# Side-chain swaps in a nanobody against an archaeal HIT domain-containing protein

The target is a HIT domain-containing protein from Archaea: MNCIFCKIVKKEIPAKIIFETEKSLAFMDAFPLAKGHSLVVTKTHYEKVQDISKEDNADLFETVRRTISKVDKITDATLLAVHNGKQSGQEVPHVHVHLIPRSSEDSAGPVHSMFPNPPQLSDKDIQTIYEKLKES

The starting nanobody, numbered sequentially along its chain: EVQLQASGGGLVQAGGSLRLSCAASRSLFELFFFGWYRQAPGKQRELVASITIGGRARYPDSVKGRFAISRDNAENTVYLQMNSLKPEDTAVYYCNTALTAALDFWGQGTQVTVSS

The two are predicted to dock like this:
Amino acid sequence: MNCIFCKIVKKEIPAKIIFETEKSLAFMDAFPLAKGHSLVVTKTHYEKVQDISKEDNADLFETVRRTISKVDKITDATLLAVHNGKQSGQEVPHVHVHLIPRSSEDSAGPVHSMFPNPPQLSDKDIQTIYEKLKES
Amino acid sequence: EVQLQASGGGLVQAGGSLRLSCAASRSLFELFFFGWYRQAPGKQRELVASITIGGRARYPDSVKGRFAISRDNAENTVYLQMNSLKPEDTAVYYCNTALTAALDFWGQGTQVTVSS
Repeated sequence: MNCIFCKIVKKEIPAKIIFETEKSLAFMDAFPLAKGHSLVVTKTHYEKVQDISKEDNADLFETVRRTISKVDKITDATLLAVHNGKQSGQEVPHVHVHLIPRSSEDSAGPVHSMFPNPPQLSDKDIQTIYEKLKES
Repeated sequence: EVQLQASGGGLVQAGGSLRLSCAASRSLFELFFFGWYRQAPGKQRELVASITIGGRARYPDSVKGRFAISRDNAENTVYLQMNSLKPEDTAVYYCNTALTAALDFWGQGTQVTVSS
């Protein structure tokens, strides 16, 4: 597998490791968006969040919870983001959770500022979408 | 080992343009990030452009709209197009690639001098 996160997990490439659990690894981002920007990855290669086993998913978010305690030493707030799928911005097809320290001075906005043209939906549109989302 | 060779610097008048190149000594098709940094005398080295393997570019406000980074993965080369140059852009420019926060490679710098 030619995945950089898999190579980091296997220790084939050195990284600045922050925290490690049985199923997950936390390390510093190489091109950080903010001071202290970190990643938490699954040790097993999963491309999308819905593919993670129940056990590995529980470990992943426990590792996220524990790693945020360390990241919050940089600022008092952390943006958590997961790009789930290529169209969402996932460039490495291996589940990774971004932990991005935020400050009032960083000039970055919340998730709402990423979407300048939200959809205008009728009640009929909402009902149709709702029914589709509830299908198995 | 990876070696990076930056070139294309020189003397240019304010308002002018330069294109910097950074060639890798090896095939680096799977390197995820390249960055261009600059360092003026007495100042810390600062990032002026970065690009991911997917082509997502980032710039600080000081150069946004004037600088453009691009990559040619077939030629293992990264470019920095610098337009509307100002005297404050005068610096030694370096290219860098990082695989992780613990493992990066730097090229030799190339001098850019912008006269007023």

All structures and binding changes described here are computed predictions, not measurements.

Round 1. The first swap is Gly54 to Arg in the binder's CDR2, where the glycine grazes target Glu91. The variant underperforms the starting design in silico and is set aside. It has no reliable modelled pose, so despite the complementary charges there is no evidence of a salt bridge. The loop may need glycine's compactness or backbone freedom.

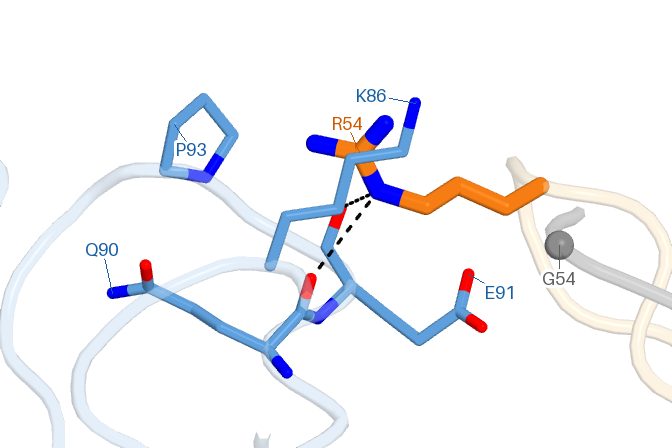
Gly54 to Arg near target Gln90 and Glu91, with the old side chain gray, the new one orange and target residues blue. Only one of the repeated predictions is pictured each time, with dashes for its possible hydrogen bonds; some don't hold up in repeat predictions, and the text doesn't count them.

Round 2. In CDR1, Phe34 to Ile replaces a ring that only brushes target Phe31. Predicted binding is far weaker, and the swap is dropped. The model cannot place this variant with confidence. So faint a contact hardly explains the loss; the ring may instead support the nanobody's own structure.

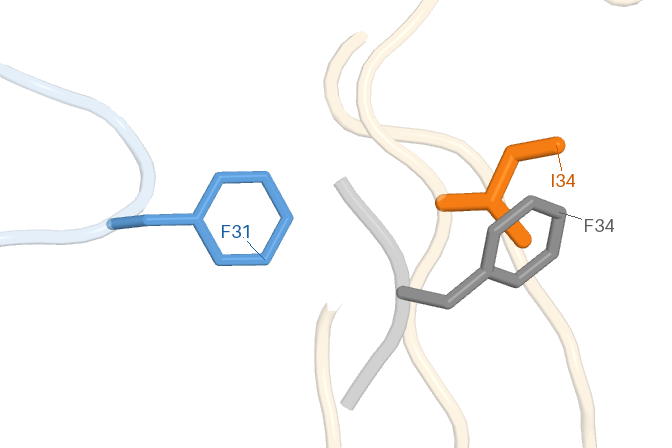
Phe34 to Ile, shown with target Phe31.

Round 3. Three binder swaps come together: Arg58 to Trp, Asn96 to Met and Thr100 to Gly. Arg58 in CDR2 rests on target Leu33. In CDR3, Asn96 grazes target Phe31, while Thr100 lies against target Ile8, Pro14 and Ala15 and hydrogen-bonds to the Pro14 backbone. The combination is far inferior by the score and is discarded. No dependable pose emerges. Losing the threonine hydroxyl could contribute, but no swap can be singled out.

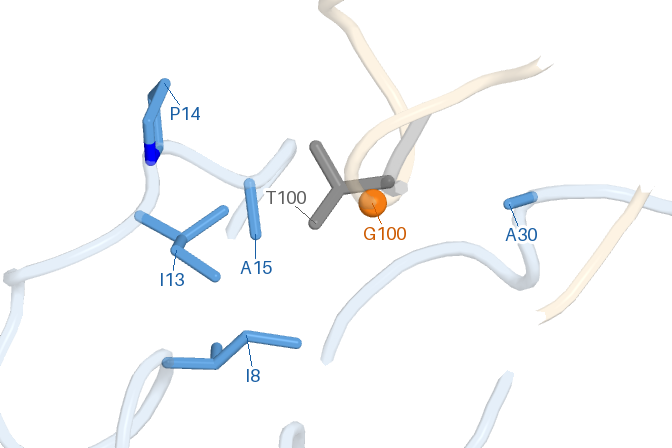
Thr100 to Gly, overlaid on the earlier design's pose, near target Ile8, Pro14 and Ala15.

Round 4. Phe33 to Pro removes a CDR1 ring that sits against target Phe31. This is expected to reduce affinity, so the starting design remains the running best. The variant's placement is uncertain. Proline restricts the backbone and lacks an amide hydrogen, which may distort CDR1.

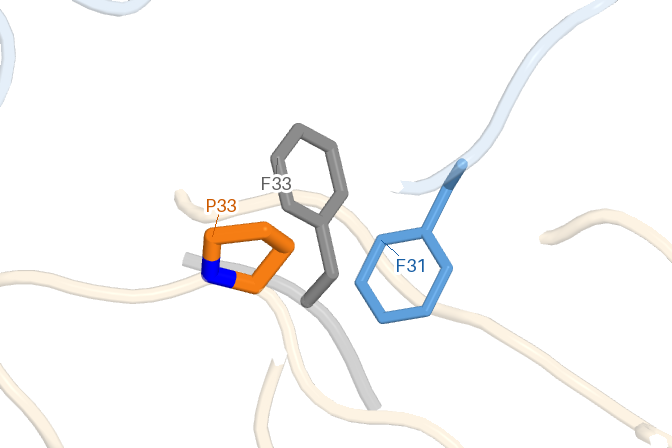
Phe33 to Pro beside target Phe31.

Round 5. Thr100 to Trp alters the CDR3 residue that meets target Ile8, Pro14 and Ala15. The swap is predicted to destabilize the complex severely and is not kept. No convincing pose is found. An indole is probably too large here, and it cannot reproduce the hydroxyl's likely bond to the target backbone.

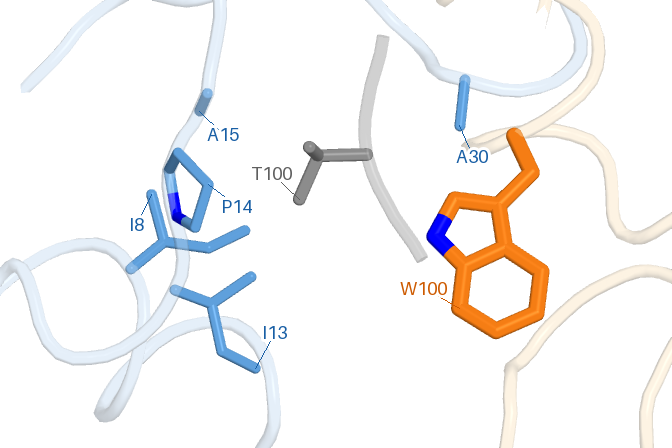
Thr100 to Trp, superposed on the earlier design's pose, near target Ile8, Pro14 and Ala15.

Round 6. Ala98 to Phe enlarges a CDR3 side chain whose methyl touches target Phe31. The variant is predicted to bind more weakly and is set aside. Its docking is unresolved, but a plausible reading is that the space that fits a methyl cannot take a ring.

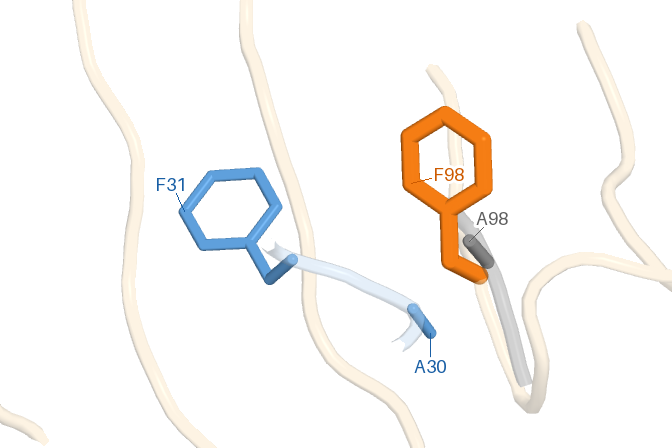
Ala98 to Phe next to target Ala30 and Phe31.

Round 7. The swap is Arg56 to Tyr in CDR2. The arginine lies along target Glu91, forms a salt bridge with it and hydrogen-bonds to the backbone of target Gly89. The variant outperforms the starting design in silico and becomes the running best. Tyr56 only skims Glu91, so the contacts do not explain the gain. An exposed salt bridge may repay little of the cost of desolvating and immobilizing an arginine.

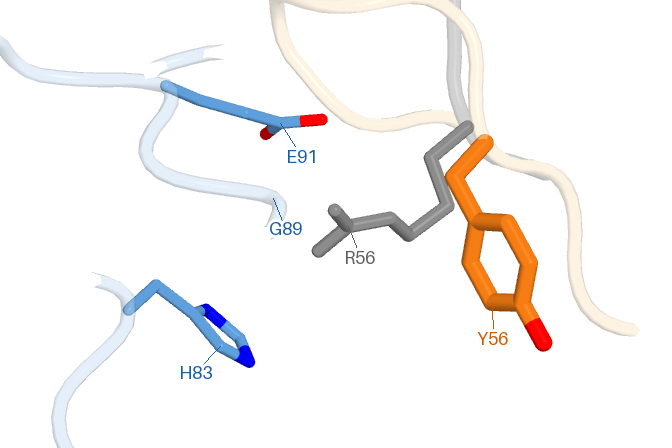
Arg56 to Tyr with target His83, Gly89 and Glu91.

Round 8. With Tyr56 in place, Phe33 to Asp puts a carboxylate where the binder's ring meets target Phe31. Expected affinity falls sharply, and the swap is dropped. There is no trustworthy pose. A negative charge probably suits neither that nonpolar ring nor the nearby target Glu91.

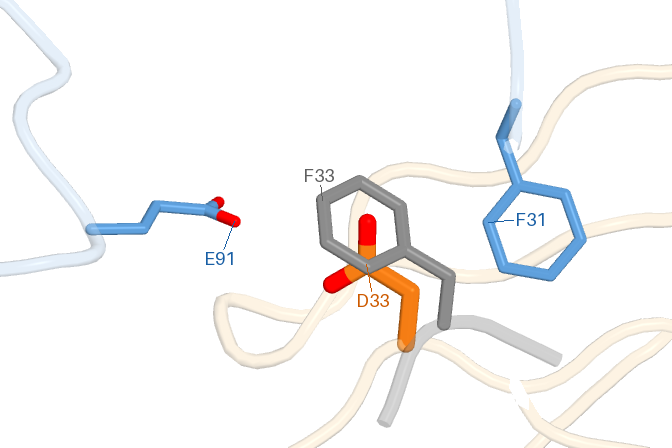
Phe33 to Asp near target Phe31 and Glu91.

Round 9. Phe33 to Thr exchanges the same binder ring, the partner of target Phe31, for a small, branched, neutral side chain. The variant is far inferior to the running best by the score and is not retained. It cannot be placed reliably. With these neighbours, threonine may leave too much of the ring's space unfilled.

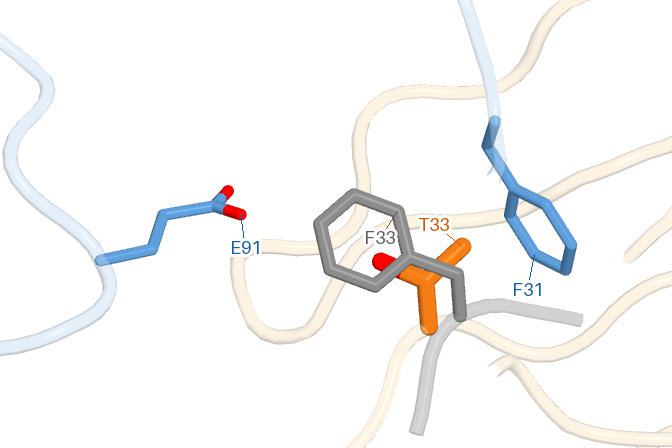
Phe33 to Thr near target Phe31 and Glu91.

Round 10. Ile53 to Leu moves a branch point in a CDR2 residue that lightly touches target Glu91 and Val92. Predicted affinity is essentially unchanged, and the running best keeps isoleucine. Leu53 hydrogen-bonds to Glu91 through its own backbone. That bond needs no particular side chain, which may be why the two isomers fare alike.

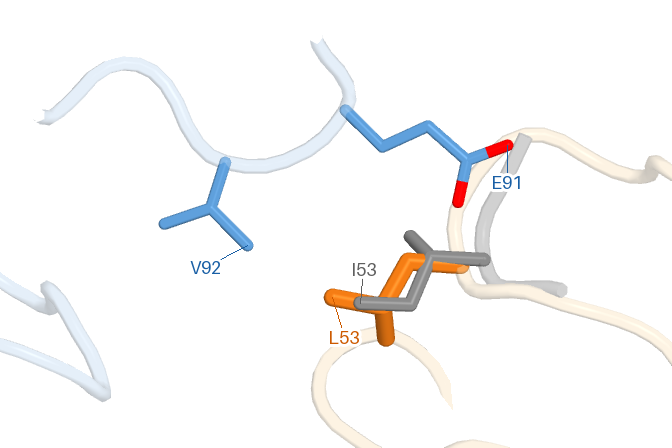
Ile53 to Leu beside target Glu91 and Val92.

Round 11. This round combines Phe33 to Met, Arg58 to Gly and Ala102 to Leu, one in each CDR. Phe33 contacts target Phe31, Arg58 contacts target Leu33, and Ala102 lies along target Pro14, Ala15 and Lys16. The trio is predicted to bind much more weakly and is discarded. With no secure pose, lost packing at binder positions 33 and 58 cannot be separated from possible crowding at 102.

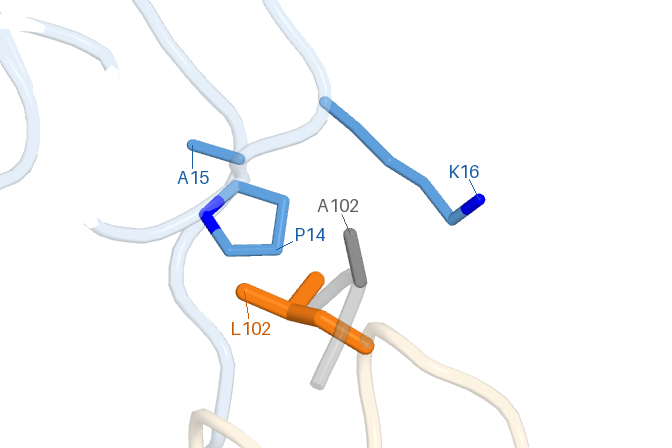
Ala102 to Leu against target Pro14, Ala15 and Lys16.

Round 12. Ser50 to Met lengthens a CDR2 side chain that touches target Phe31. The variant badly underperforms in silico, so serine stays. Met50 still meets Phe31, binder Leu47 joins it, and binder Arg58 hydrogen-bonds to the Phe31 backbone. Binder Phe32 also reaches target Ile4. In CDR3, however, Ala101 loses target Met28 and Ala102 loses target Lys16. The extra bulk may shift the nanobody, gaining contacts at the expense of CDR3's fit.

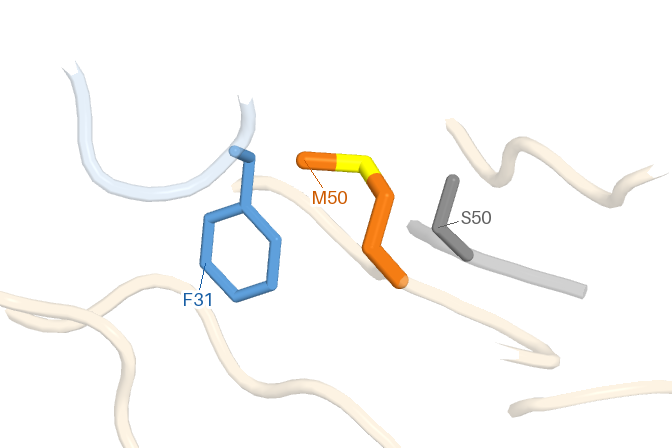
Ser50 to Met beside target Phe31.

Round 13. Thr100 to Ser removes a methyl from CDR3. In the running best, the threonine touches target Ile8, Ile13, Pro14 and Ala15 and hydrogen-bonds to the Pro14 backbone. The swap is predicted to stabilize the complex and is carried forward. Ser100 keeps the hydrogen bond and the Ala15 contact while giving up the other packing. The hydroxyl appears to be the useful part, and it may sit more easily without the methyl.

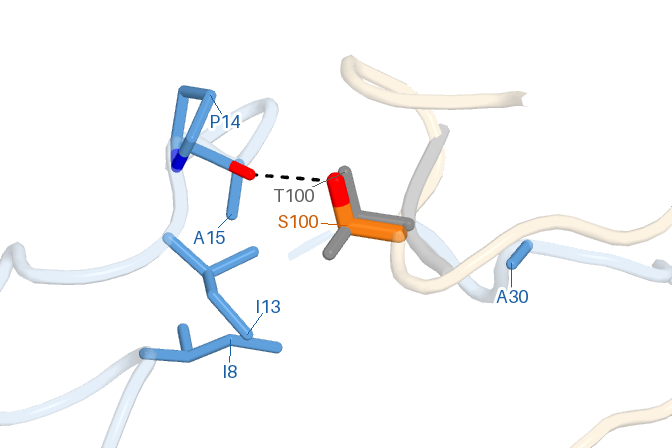
Thr100 to Ser among target Ile8, Ile13, Pro14 and Ala15.

Round 14. Phe33 to Thr is now made in the binder carrying Tyr56 and Ser100, where the ring still rests on target Phe31. A large loss of affinity is predicted, and the swap is dropped. The pose is again indeterminate. Serine at 100 evidently does not compensate for the missing ring.

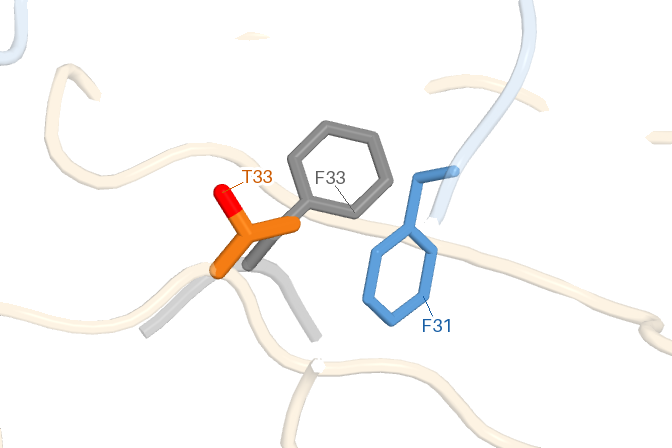
Phe33 to Thr, shown with target Phe31.

Round 15. Phe32 to Leu and Phe33 to Thr in CDR1 accompany Asp104 to Glu in CDR3. Of the old residues, only Phe33 has a persistent target contact, with Phe31. This variant is superior by the score, and all three swaps enter the running best. Thr33 sits against target Phe31, Leu32 grazes target Ile4, and Glu104 makes no lasting contact. Binder Ile53 gains a backbone hydrogen bond to target Glu91, while binder Ala102 loses target Lys16. Since Thr33 alone was unfavorable, its effect depends on one or both companion swaps. Leu32 might let CDR1 settle differently, but its contribution is not isolated.

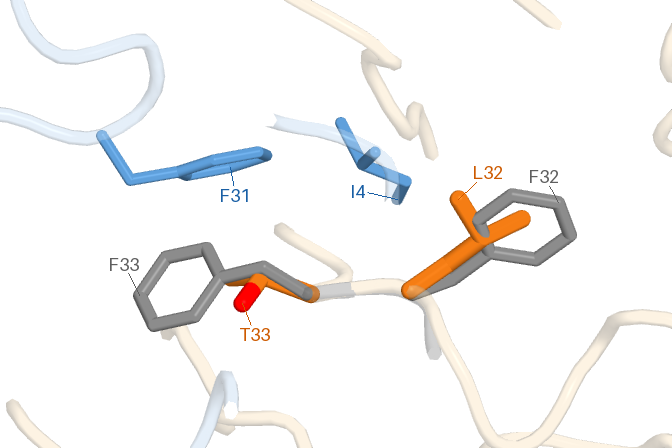
Phe32 to Leu and Phe33 to Thr with target Ile4 and Phe31.

Round 16. Leu32 to Lys, Ser50 to Arg and Asn96 to Arg add positive charge to each CDR. Leu32 brushes target Ile4, Asn96 brushes target Phe31, and Ser50 now has no regular partner. The set is expected to reduce affinity and is not adopted. Arg50 lies against Phe31 and hydrogen-bonds to its backbone, Arg96 bonds to the backbone of target Ala30, and Lys32 makes no stable contact. Meanwhile binder Ile53 loses its bond to target Glu91, and binder Arg58 leaves target Leu33. The long, charged side chains may displace CDR2 and be costly to bury.

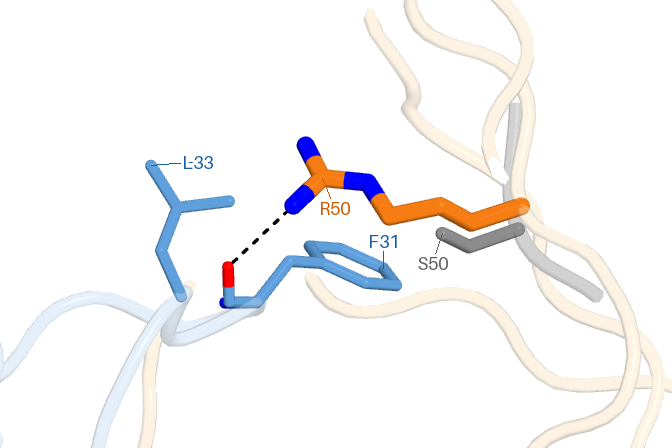
Ser50 to Arg near target Phe31 and Leu33.

Round 17. The binder swaps are Thr33 to Ile, Leu99 to Val and Ser100 to Thr. Thr33 touches target Phe31, Leu99 touches target Ile13, and Ser100 contacts target Ala15 and bonds to the Pro14 backbone. The variant is predicted to bind more weakly, leaving the running best unchanged. Ile33 keeps Phe31, Val99 adds target Ile4, and Thr100 retains the hydrogen bond while regaining packing with target Ile8 and Pro14. Binder Ser50 and Ala102 recover target Phe31 and Lys16, respectively. These added contacts do not explain the loss. Undoing round 13 may contribute, though the swaps are confounded.

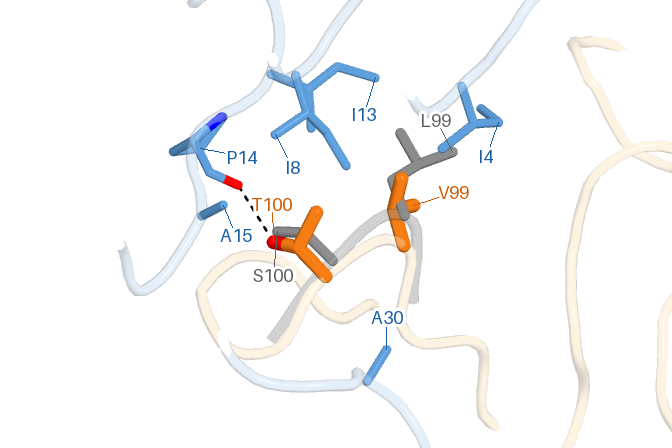
Ser100 to Thr and Leu99 to Val near target Ile4, Ile8, Ile13 and Pro14.

Round 18. Phe34 to Leu puts an aliphatic side chain in place of the CDR1 ring that grazes target Phe31. The variant falls far below the running best in silico and is discarded. No credible pose is obtained. Leucine and isoleucine both fare poorly here, suggesting that the binder needs the ring's size or shape as well as its hydrophobicity.

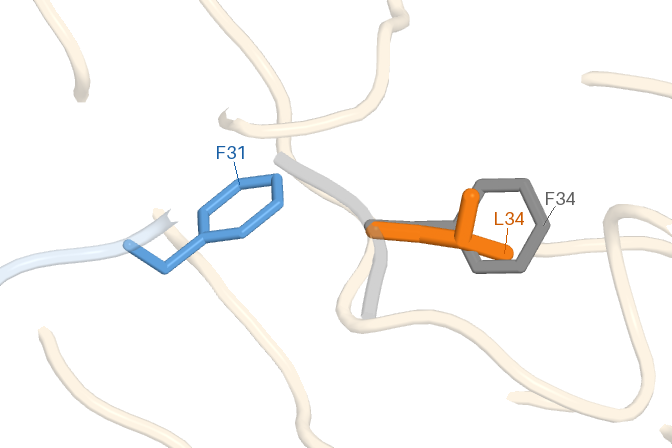
Phe34 to Leu, laid onto the earlier design's pose, with target Phe31.

The best design overall comes from round 15 and carries Leu32, Thr33, Tyr56, Ser100 and Glu104. It has a confidently modelled interface and is predicted to bind far more tightly than the start.

Its sequence: EVQLQASGGGLVQAGGSLRLSCAASRSLFELLTFGWYRQAPGKQRELVASITIGGYARYPDSVKGRFAISRDNAENTVYLQMNSLKPEDTAVYYCNTALSAALEFWGQGTQVTVSS

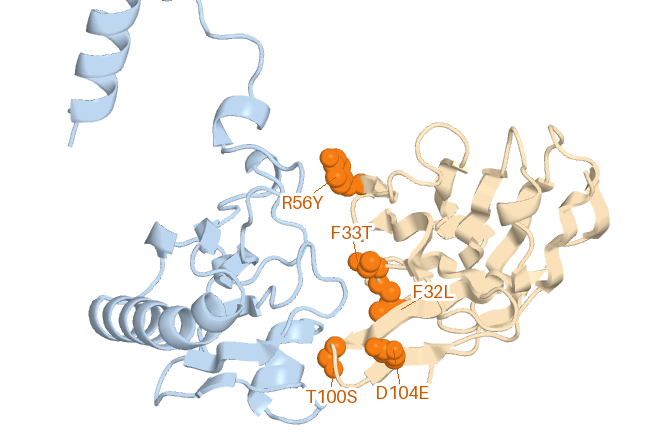
The whole final complex, with the target pale blue, the binder pale orange and side chains that differ from the start as orange spheres.

The predictions favor a binder that meets this target's loops with mostly small side chains. In CDR3, Ser100 offers a compact hydroxyl to the backbone of target Pro14. Binder Ala102 and Leu103 cover that proline, Ala101 meets target Lys16 and Met28, and Leu99 supplies nonpolar contact with target Ile13. Target Phe31 is held by binder Ala98 and Thr33, although threonine is favored over phenylalanine only in the company of Leu32 and Glu104. In CDR2, Thr52 and the backbones of Ile53 and Gly54 hydrogen-bond to target Glu91, while Arg58 rests on target Leu33. Tyrosine is preferred at binder position 56 despite the lost salt bridge, and phenylalanine at 34 despite its faint contact.

The predictions disfavor bulk at binder positions 50, 54, 98 and 100, proline or aspartate at 33, and aliphatic replacements at 34. Added contacts are a poor guide here, especially when they cost existing ones in CDR2 or CDR3.